Substitutions in a minibinder against a YCII-related domain-containing protein

The target was a YCII-related domain-containing protein.

Target sequence: MRYVLHAYDYTDEQALDRRLAVRPNHFDGARQLKAAGHFILGGALLDPDGKMIGSMMLLDFDSEEQLNNWLQTEVYVTGKVWERVDIKPFKQADI

Starting binder: SLEELRSRLRDSERAVRALRKWLREAEESPDAGSPKGRRDVRLLRIALRTARGNVARLRREVAEAESR

The predicted pose of the binder on its target:
Amino acid sequence: MRYVLHAYDYTDEQALDRRLAVRPNHFDGARQLKAAGHFILGGALLDPDGKMIGSMMLLDFDSEEQLNNWLQTEVYVTGKVWERVDIKPFKQADI
Amino acid sequence: SLEELRSRLRDSERAVRALRKWLREAEESPDAGSPKGRRDVRLLRIALRTARGNVARLRREVAEAESR
Repeated sequence: MRYVLHAYDYTDEQALDRRLAVRPNHFDGARQLKAAGHFILGGALLDPDGKMIGSMMLLDFDSEEQLNNWLQTEVYVTGKVWERVDIKPFKQADI
Repeated sequence: SLEELRSRLRDSERAVRALRKWLREAEESPDAGSPKGRRDVRLLRIALRTARGNVARLRREVAEAESR
């Protein structure tokens, strides 16, 4: 099942510093997801000035349980980068 | 490449140091005993464990690449 994730970063003065500090660990996690066939694409959401303020990820998991187990260990969750995460099942248009 | 692995290792080591600092600050916060403070400490401990695991893995990968 495909899932689209939208994440919204914390807005305190240190939020971007936390994101940048753990970003290498987030990328290592994404590489592992990709190797396992769970990562399709993703990236940072930007404000008009190009500042990172969130994330979007398109994921493919066998179940919602598998997705939730991954989310519990995601370093942007555990490292206080993402304040809120919204996840929806996703159907790609056939074009 | 070996240089890309070394760069990722350095970045991961910096992440461990940053997470250790933030965990210490959260533990020493006046609000550490509150529900939010306890959650913050719990989450940062998980993040630190993840970051340390990444360092250990990258150190092995660098050592293996250097021995080839």

All structures and outcomes described here were computed rather than measured, and real binding may differ.

Once R39N, D40E and L58F were introduced into helix 2, the design became a far weaker predicted binder. Binder D40 had formed a salt bridge with target K80, L58 had grazed target D28, and R39 had no stable contact. The candidate could not be placed reliably and no single substitution could be blamed, so the starting design remained the parent.

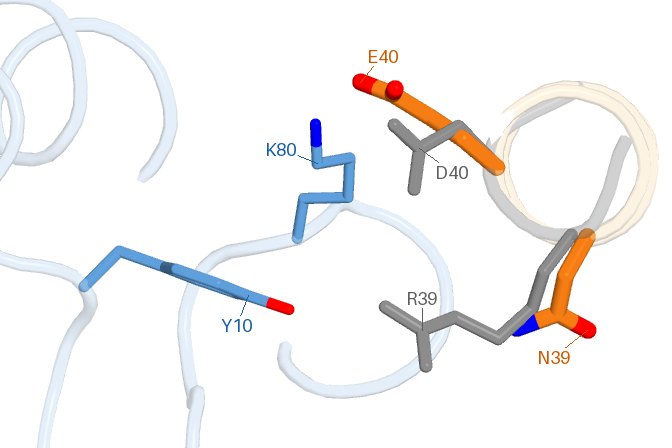
D40E and R39N overlaid on the parent's pose near target Y10 and K80, with old side chains gray, new ones orange and target residues blue. Throughout, dashed lines are the polar contacts of just the one model drawn; the text goes by what most predictions agree on, which may be fewer bonds.

Relative to the parent, A15S in helix 1 strengthened the predicted association. The alanine had only brushed target A21 and N25, whereas serine hydrogen-bonded to the A21 backbone and to N25. A hydroxyl probably suited this spot by reaching polar partners with little added bulk. This candidate became the parent.

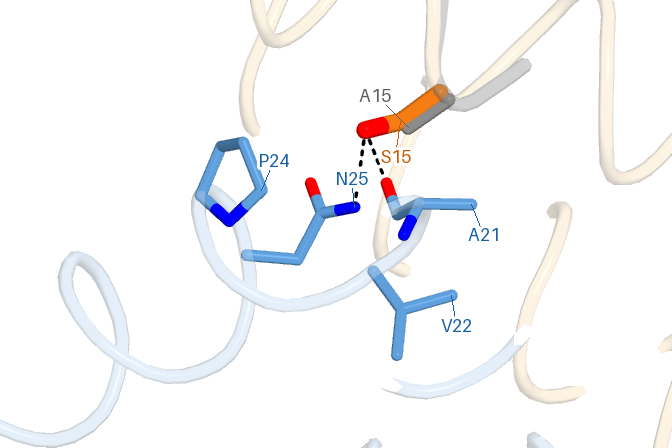
A15S beside target A21, V22, P24 and N25.

Against the new parent, the G53A candidate roughly tied on predicted affinity. Neither residue at this helix 2 position engaged the target steadily. Binder T50 gained packing against target V75 without evident benefit, and the substitution was not kept.

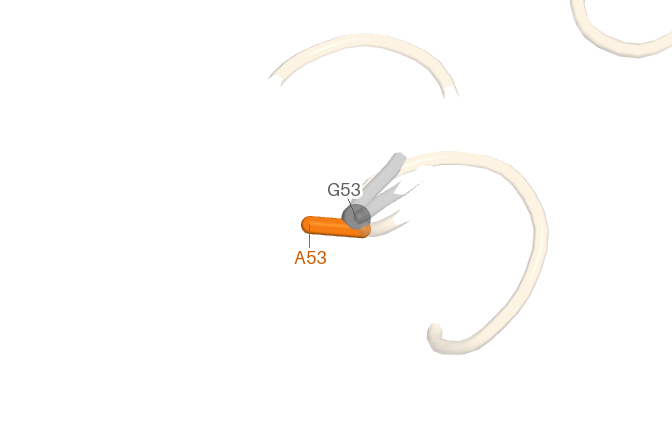
G53A, with no target residue close enough to be drawn.

With V41I in helix 2, the binder was predicted to grip the target about as well as before. Neither side chain made a lasting target contact, which probably left the extra methyl group nothing to contribute. The parent was retained.

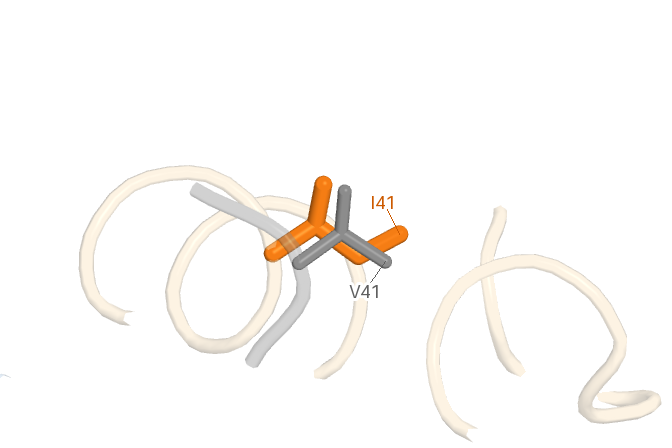
V41I, with no target residue within drawing range.

Once L19H, L43F and L44A were introduced, modelled binding became far weaker, and no dependable pose emerged. Binder L19 in helix 1 had rested against target V22, while in helix 2 L43 had packed against target T78 and L44 had skimmed it. Disturbing this nonpolar packing was a plausible cause, and all three leucines were kept.

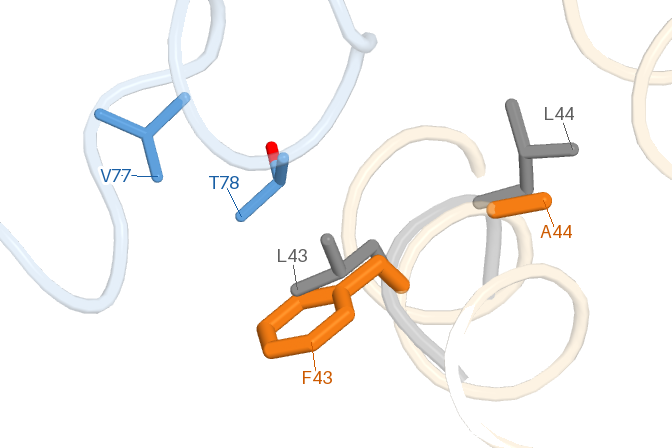
L43F and L44A overlaid on the parent's pose near target V77 and T78.

Relative to the parent, D11N, A47R and R57N greatly weakened the computed association and were discarded. Binder D11 had lain against target P24 and A47 against target T78, while R57 had lightly touched target D28 and Q32. Arginine may have been too large for the alanine's place, but the pose was uncertain and the effects could not be separated.

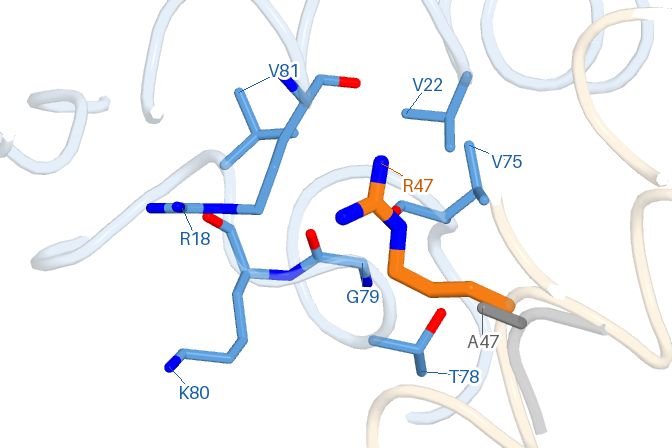
A47R overlaid on the parent's pose near target V22, V75, T78 and G79.

The candidate carrying D40Y, A47F and A51R lost heavily to the parent on predicted affinity and had no reliable placement. It removed the charge that paired with target K80 and put bulky groups where alanines had met target T78 and N25. Either lost attraction or crowding could have been responsible, and none of the substitutions was kept.

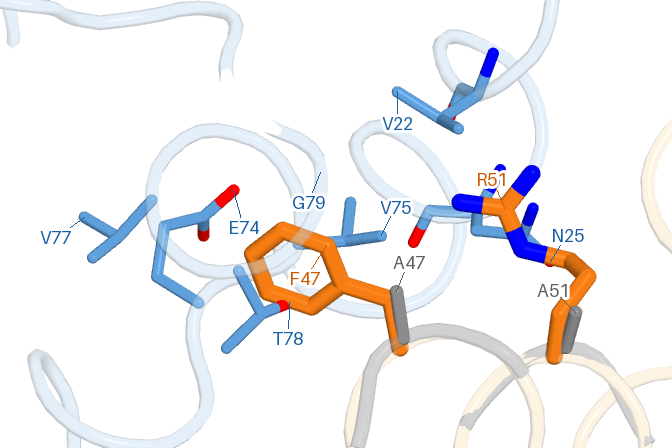
A47F and A51R overlaid on the parent's pose near target V22, N25, V75 and T78.

With W22D in helix 1, the binder was expected to grip far worse, and its position became uncertain. The tryptophan had packed against target R18 and A21. Although aspartate might attract an arginine, it apparently could not replace the broad ring surface, and W22 stayed.

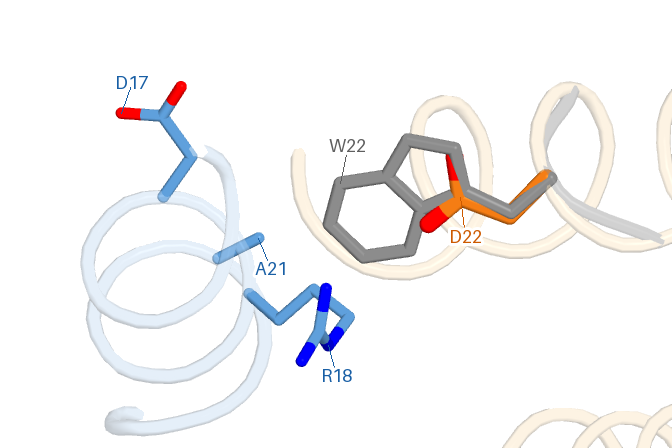
W22D overlaid on the parent's pose near target D17, R18 and A21.

Once L43I was introduced, the design became a far weaker predicted binder with no trustworthy pose. Isoleucine is as large as leucine and similarly nonpolar, but branches closer to the backbone and favors helices less. The fit against target T78 therefore seemed to depend on shape, and leucine was retained.

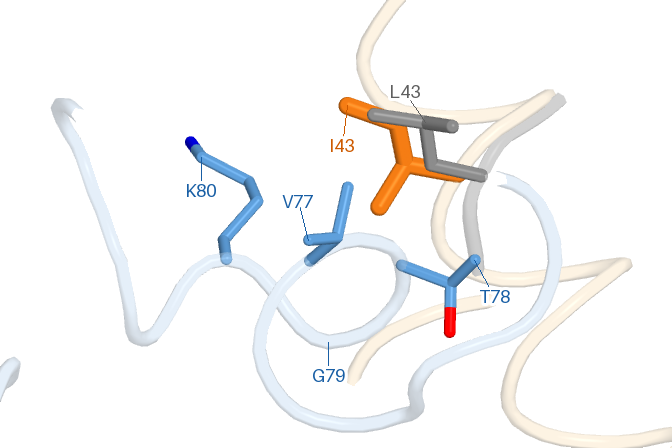
L43I overlaid on the parent's pose near target V77, T78, G79 and K80.

Relative to the parent, K36I, L43E and R57A sharply weakened the modelled association and were dropped. Binder I36 removed a like charge near target K80, E43 still lay against target T78, and A57 only grazed target Q32. Elsewhere, binder S15 lost its hydrogen bond to target N25, and D40 its packing against target K80. These losses, or the cost of burying a carboxylate, may have outweighed any relief from repulsion.

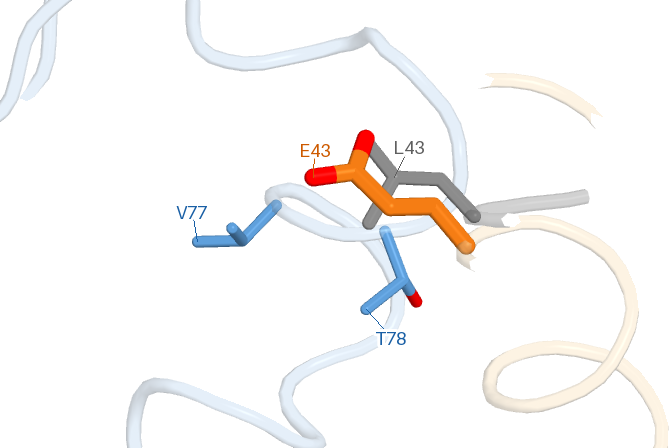
L43E beside target V77 and T78.

Against the parent, the D40W candidate lost by a wide margin on predicted affinity and could not be positioned with confidence. Tryptophan cannot form the salt bridge to target K80 and needs much more room, either of which could explain the result. D40 was kept.

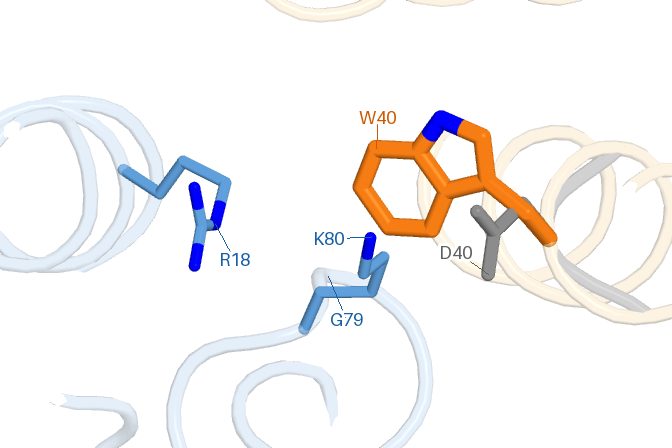
D40W overlaid on the parent's pose near target R18, G79 and K80.

With E13Q, W22Y and A51V, the binder was predicted to grip the target better. Binder position 13 made no steady contact before or after, Y22 preserved ring packing against target R18 and A21, and V51 packed against target N25, which alanine had scarcely reached. Binder S12 gained a hydrogen bond to N25, L44 and T50 settled against target G79 and V75 respectively, and R8 lost its salt bridge to target D28. A closer overall fit was a likely explanation, although no substitution could be credited alone. All three were carried forward.

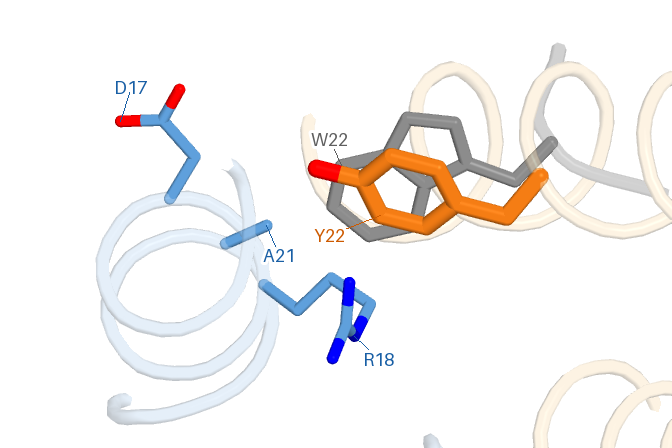
W22Y beside target D17, R18 and A21.

Once V51L was introduced into this new parent, predicted binding became far weaker and the pose was unresolved. The space beside target N25 had accepted alanine and valine, so the longer leucine probably overfilled it. Valine was retained.

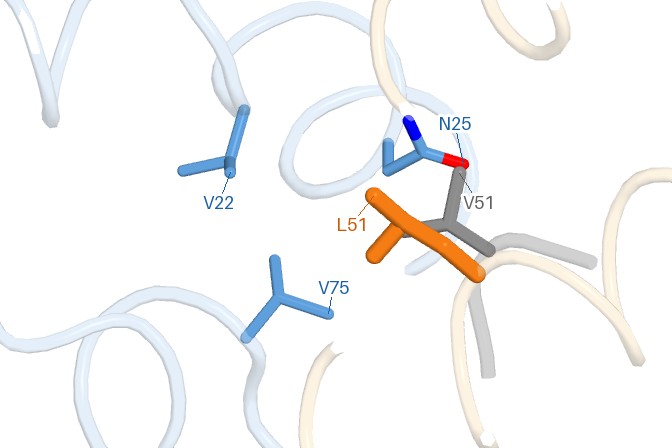
V51L beside target V22, N25 and V75.

Relative to the parent, N54S in helix 2 greatly weakened the predicted association and was rejected. Asparagine had hydrogen-bonded to target N25, and serine bonded to both N25 and target D28, so the local contacts did not explain the decline. Binder T50 lost its packing against target V75, possibly reflecting a shift of the helix.

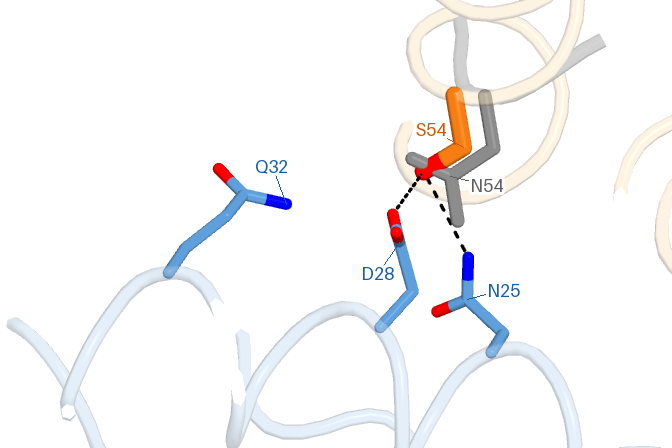
N54S beside target N25, D28 and Q32.

The candidate with R8E, Y22V and A47M lost heavily on computed affinity, gave no credible pose and was set aside. Binder R8 had packed against target R31 despite their like charges, so glutamate might have seemed suitable. However, valine removed the ring beside target R18 and A21, and methionine added bulk at target T78, either of which may have dominated.

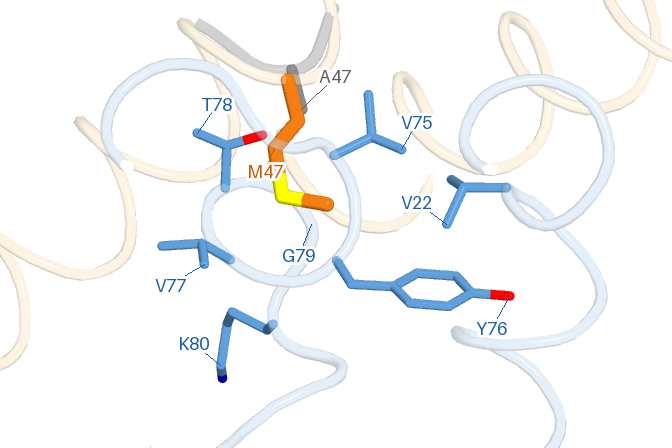
A47M overlaid on the parent's pose near target V22, V75, T78 and G79.

With A18S, Y22R and A47S, the modelled grip was far worse, and the parent stood. Binder S18, like alanine, only brushed target A21. Binder R22 hydrogen-bonded to the target G79 backbone but brought positive charge against target R18, while S47 hydrogen-bonded to target T78 and G79. Binder R8 regained its salt bridge to target D28, but D40 and L44 lost their packing against target K80 and G79. Repulsion and lost packing probably outweighed the new polar contacts.

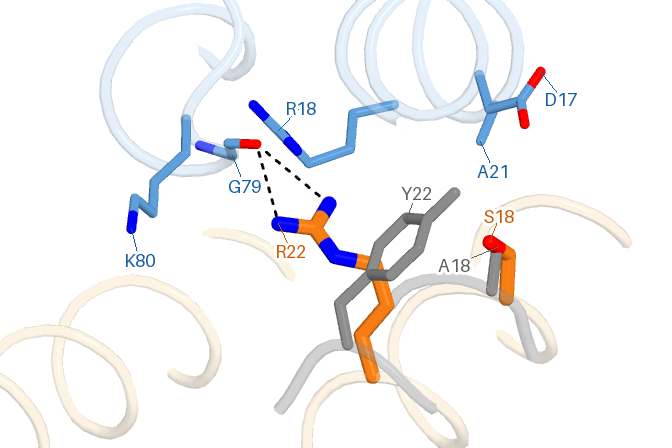
Y22R and A18S beside target D17, R18, A21 and G79.

Once T50R was introduced into helix 2, the design became a much weaker predicted binder. Threonine had packed against target V75, whereas arginine lay against target T73 and hydrogen-bonded to its backbone. The salt bridge from binder R8 to target D28 returned, but the compact threonine apparently fitted better and was kept.

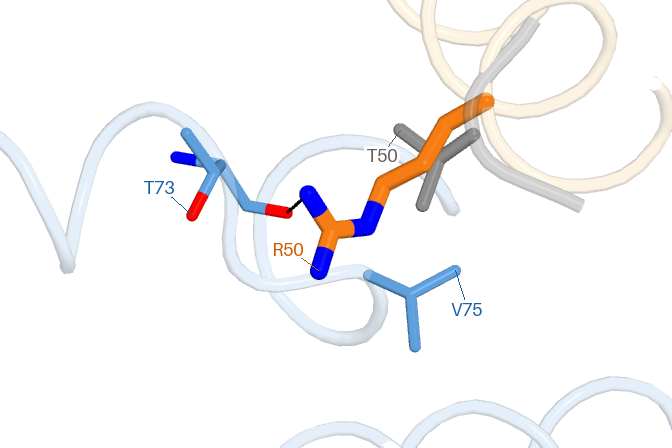
T50R beside target T73 and V75.

Relative to the parent, E25D in helix 1 did not appreciably alter the predicted association. The charge was conserved and neither residue held a stable target contact, consistent with a tolerant position. The substitution was not adopted.

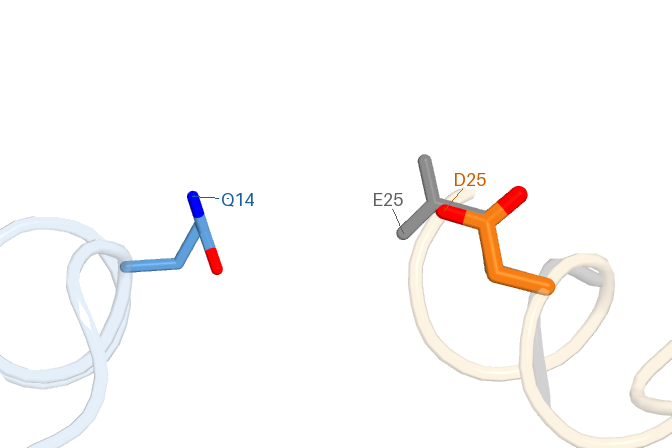
E25D near target Q14.

Against the parent, the L44F candidate won on predicted affinity. Leucine had packed against target G79, with a hydrogen bond between its backbone and that of target T78. Phenylalanine lacked that bond but extended the packing across target G79 and K80, probably because a flat ring can lie close over a glycine and along a lysine's aliphatic stem. The substitution was kept.

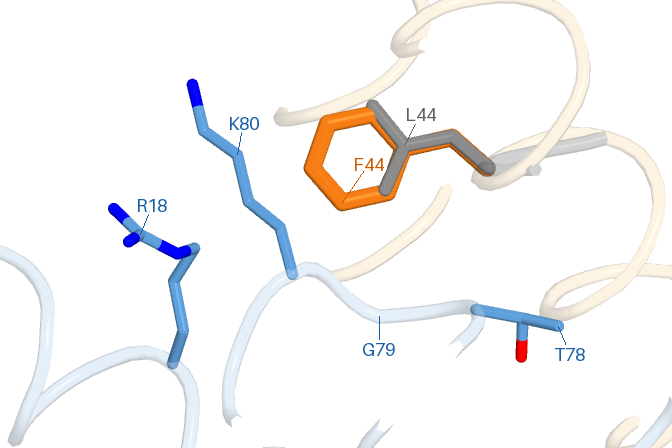
L44F beside target R18, T78, G79 and K80.

The best design overall combined E13Q, A15S, W22Y, L44F and A51V. Its interface was modelled with confidence, and it was predicted to bind far better than the starting design.

Final binder: SLEELRSRLRDSQRSVRALRKYLREAEESPDAGSPKGRRDVRLFRIALRTVRGNVARLRREVAEAESR

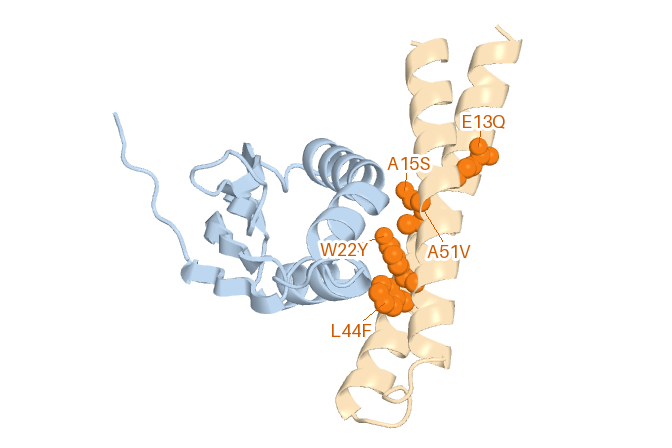
The final complex, with the target pale blue, the binder pale orange and side chains that differ from the start as orange spheres.

On binder helix 1, the predictions favored a small hydrogen-bonding residue at position 15, which joined S12 in engaging target N25, and an aromatic ring at 22 against target R18 and A21. On helix 2, they favored aspartate at 40 opposite target K80, leucine at 43 against target T78, phenylalanine at 44 over target G79 and K80, threonine at 50 against target V75, and valine at 51 with asparagine at 54 around target N25. Binder R8, D11, L19, I46, A47 and R57 completed the interface but were never varied alone, although every candidate that replaced A47 fared far worse.

The predictions argued against removing the ring at binder position 22, replacing D40 or L43 even with similar residues, shortening N54, or placing long side chains at 50, 51 and probably 47. Added hydrogen bonds and salt bridges did not appear to compensate where close packing was lost.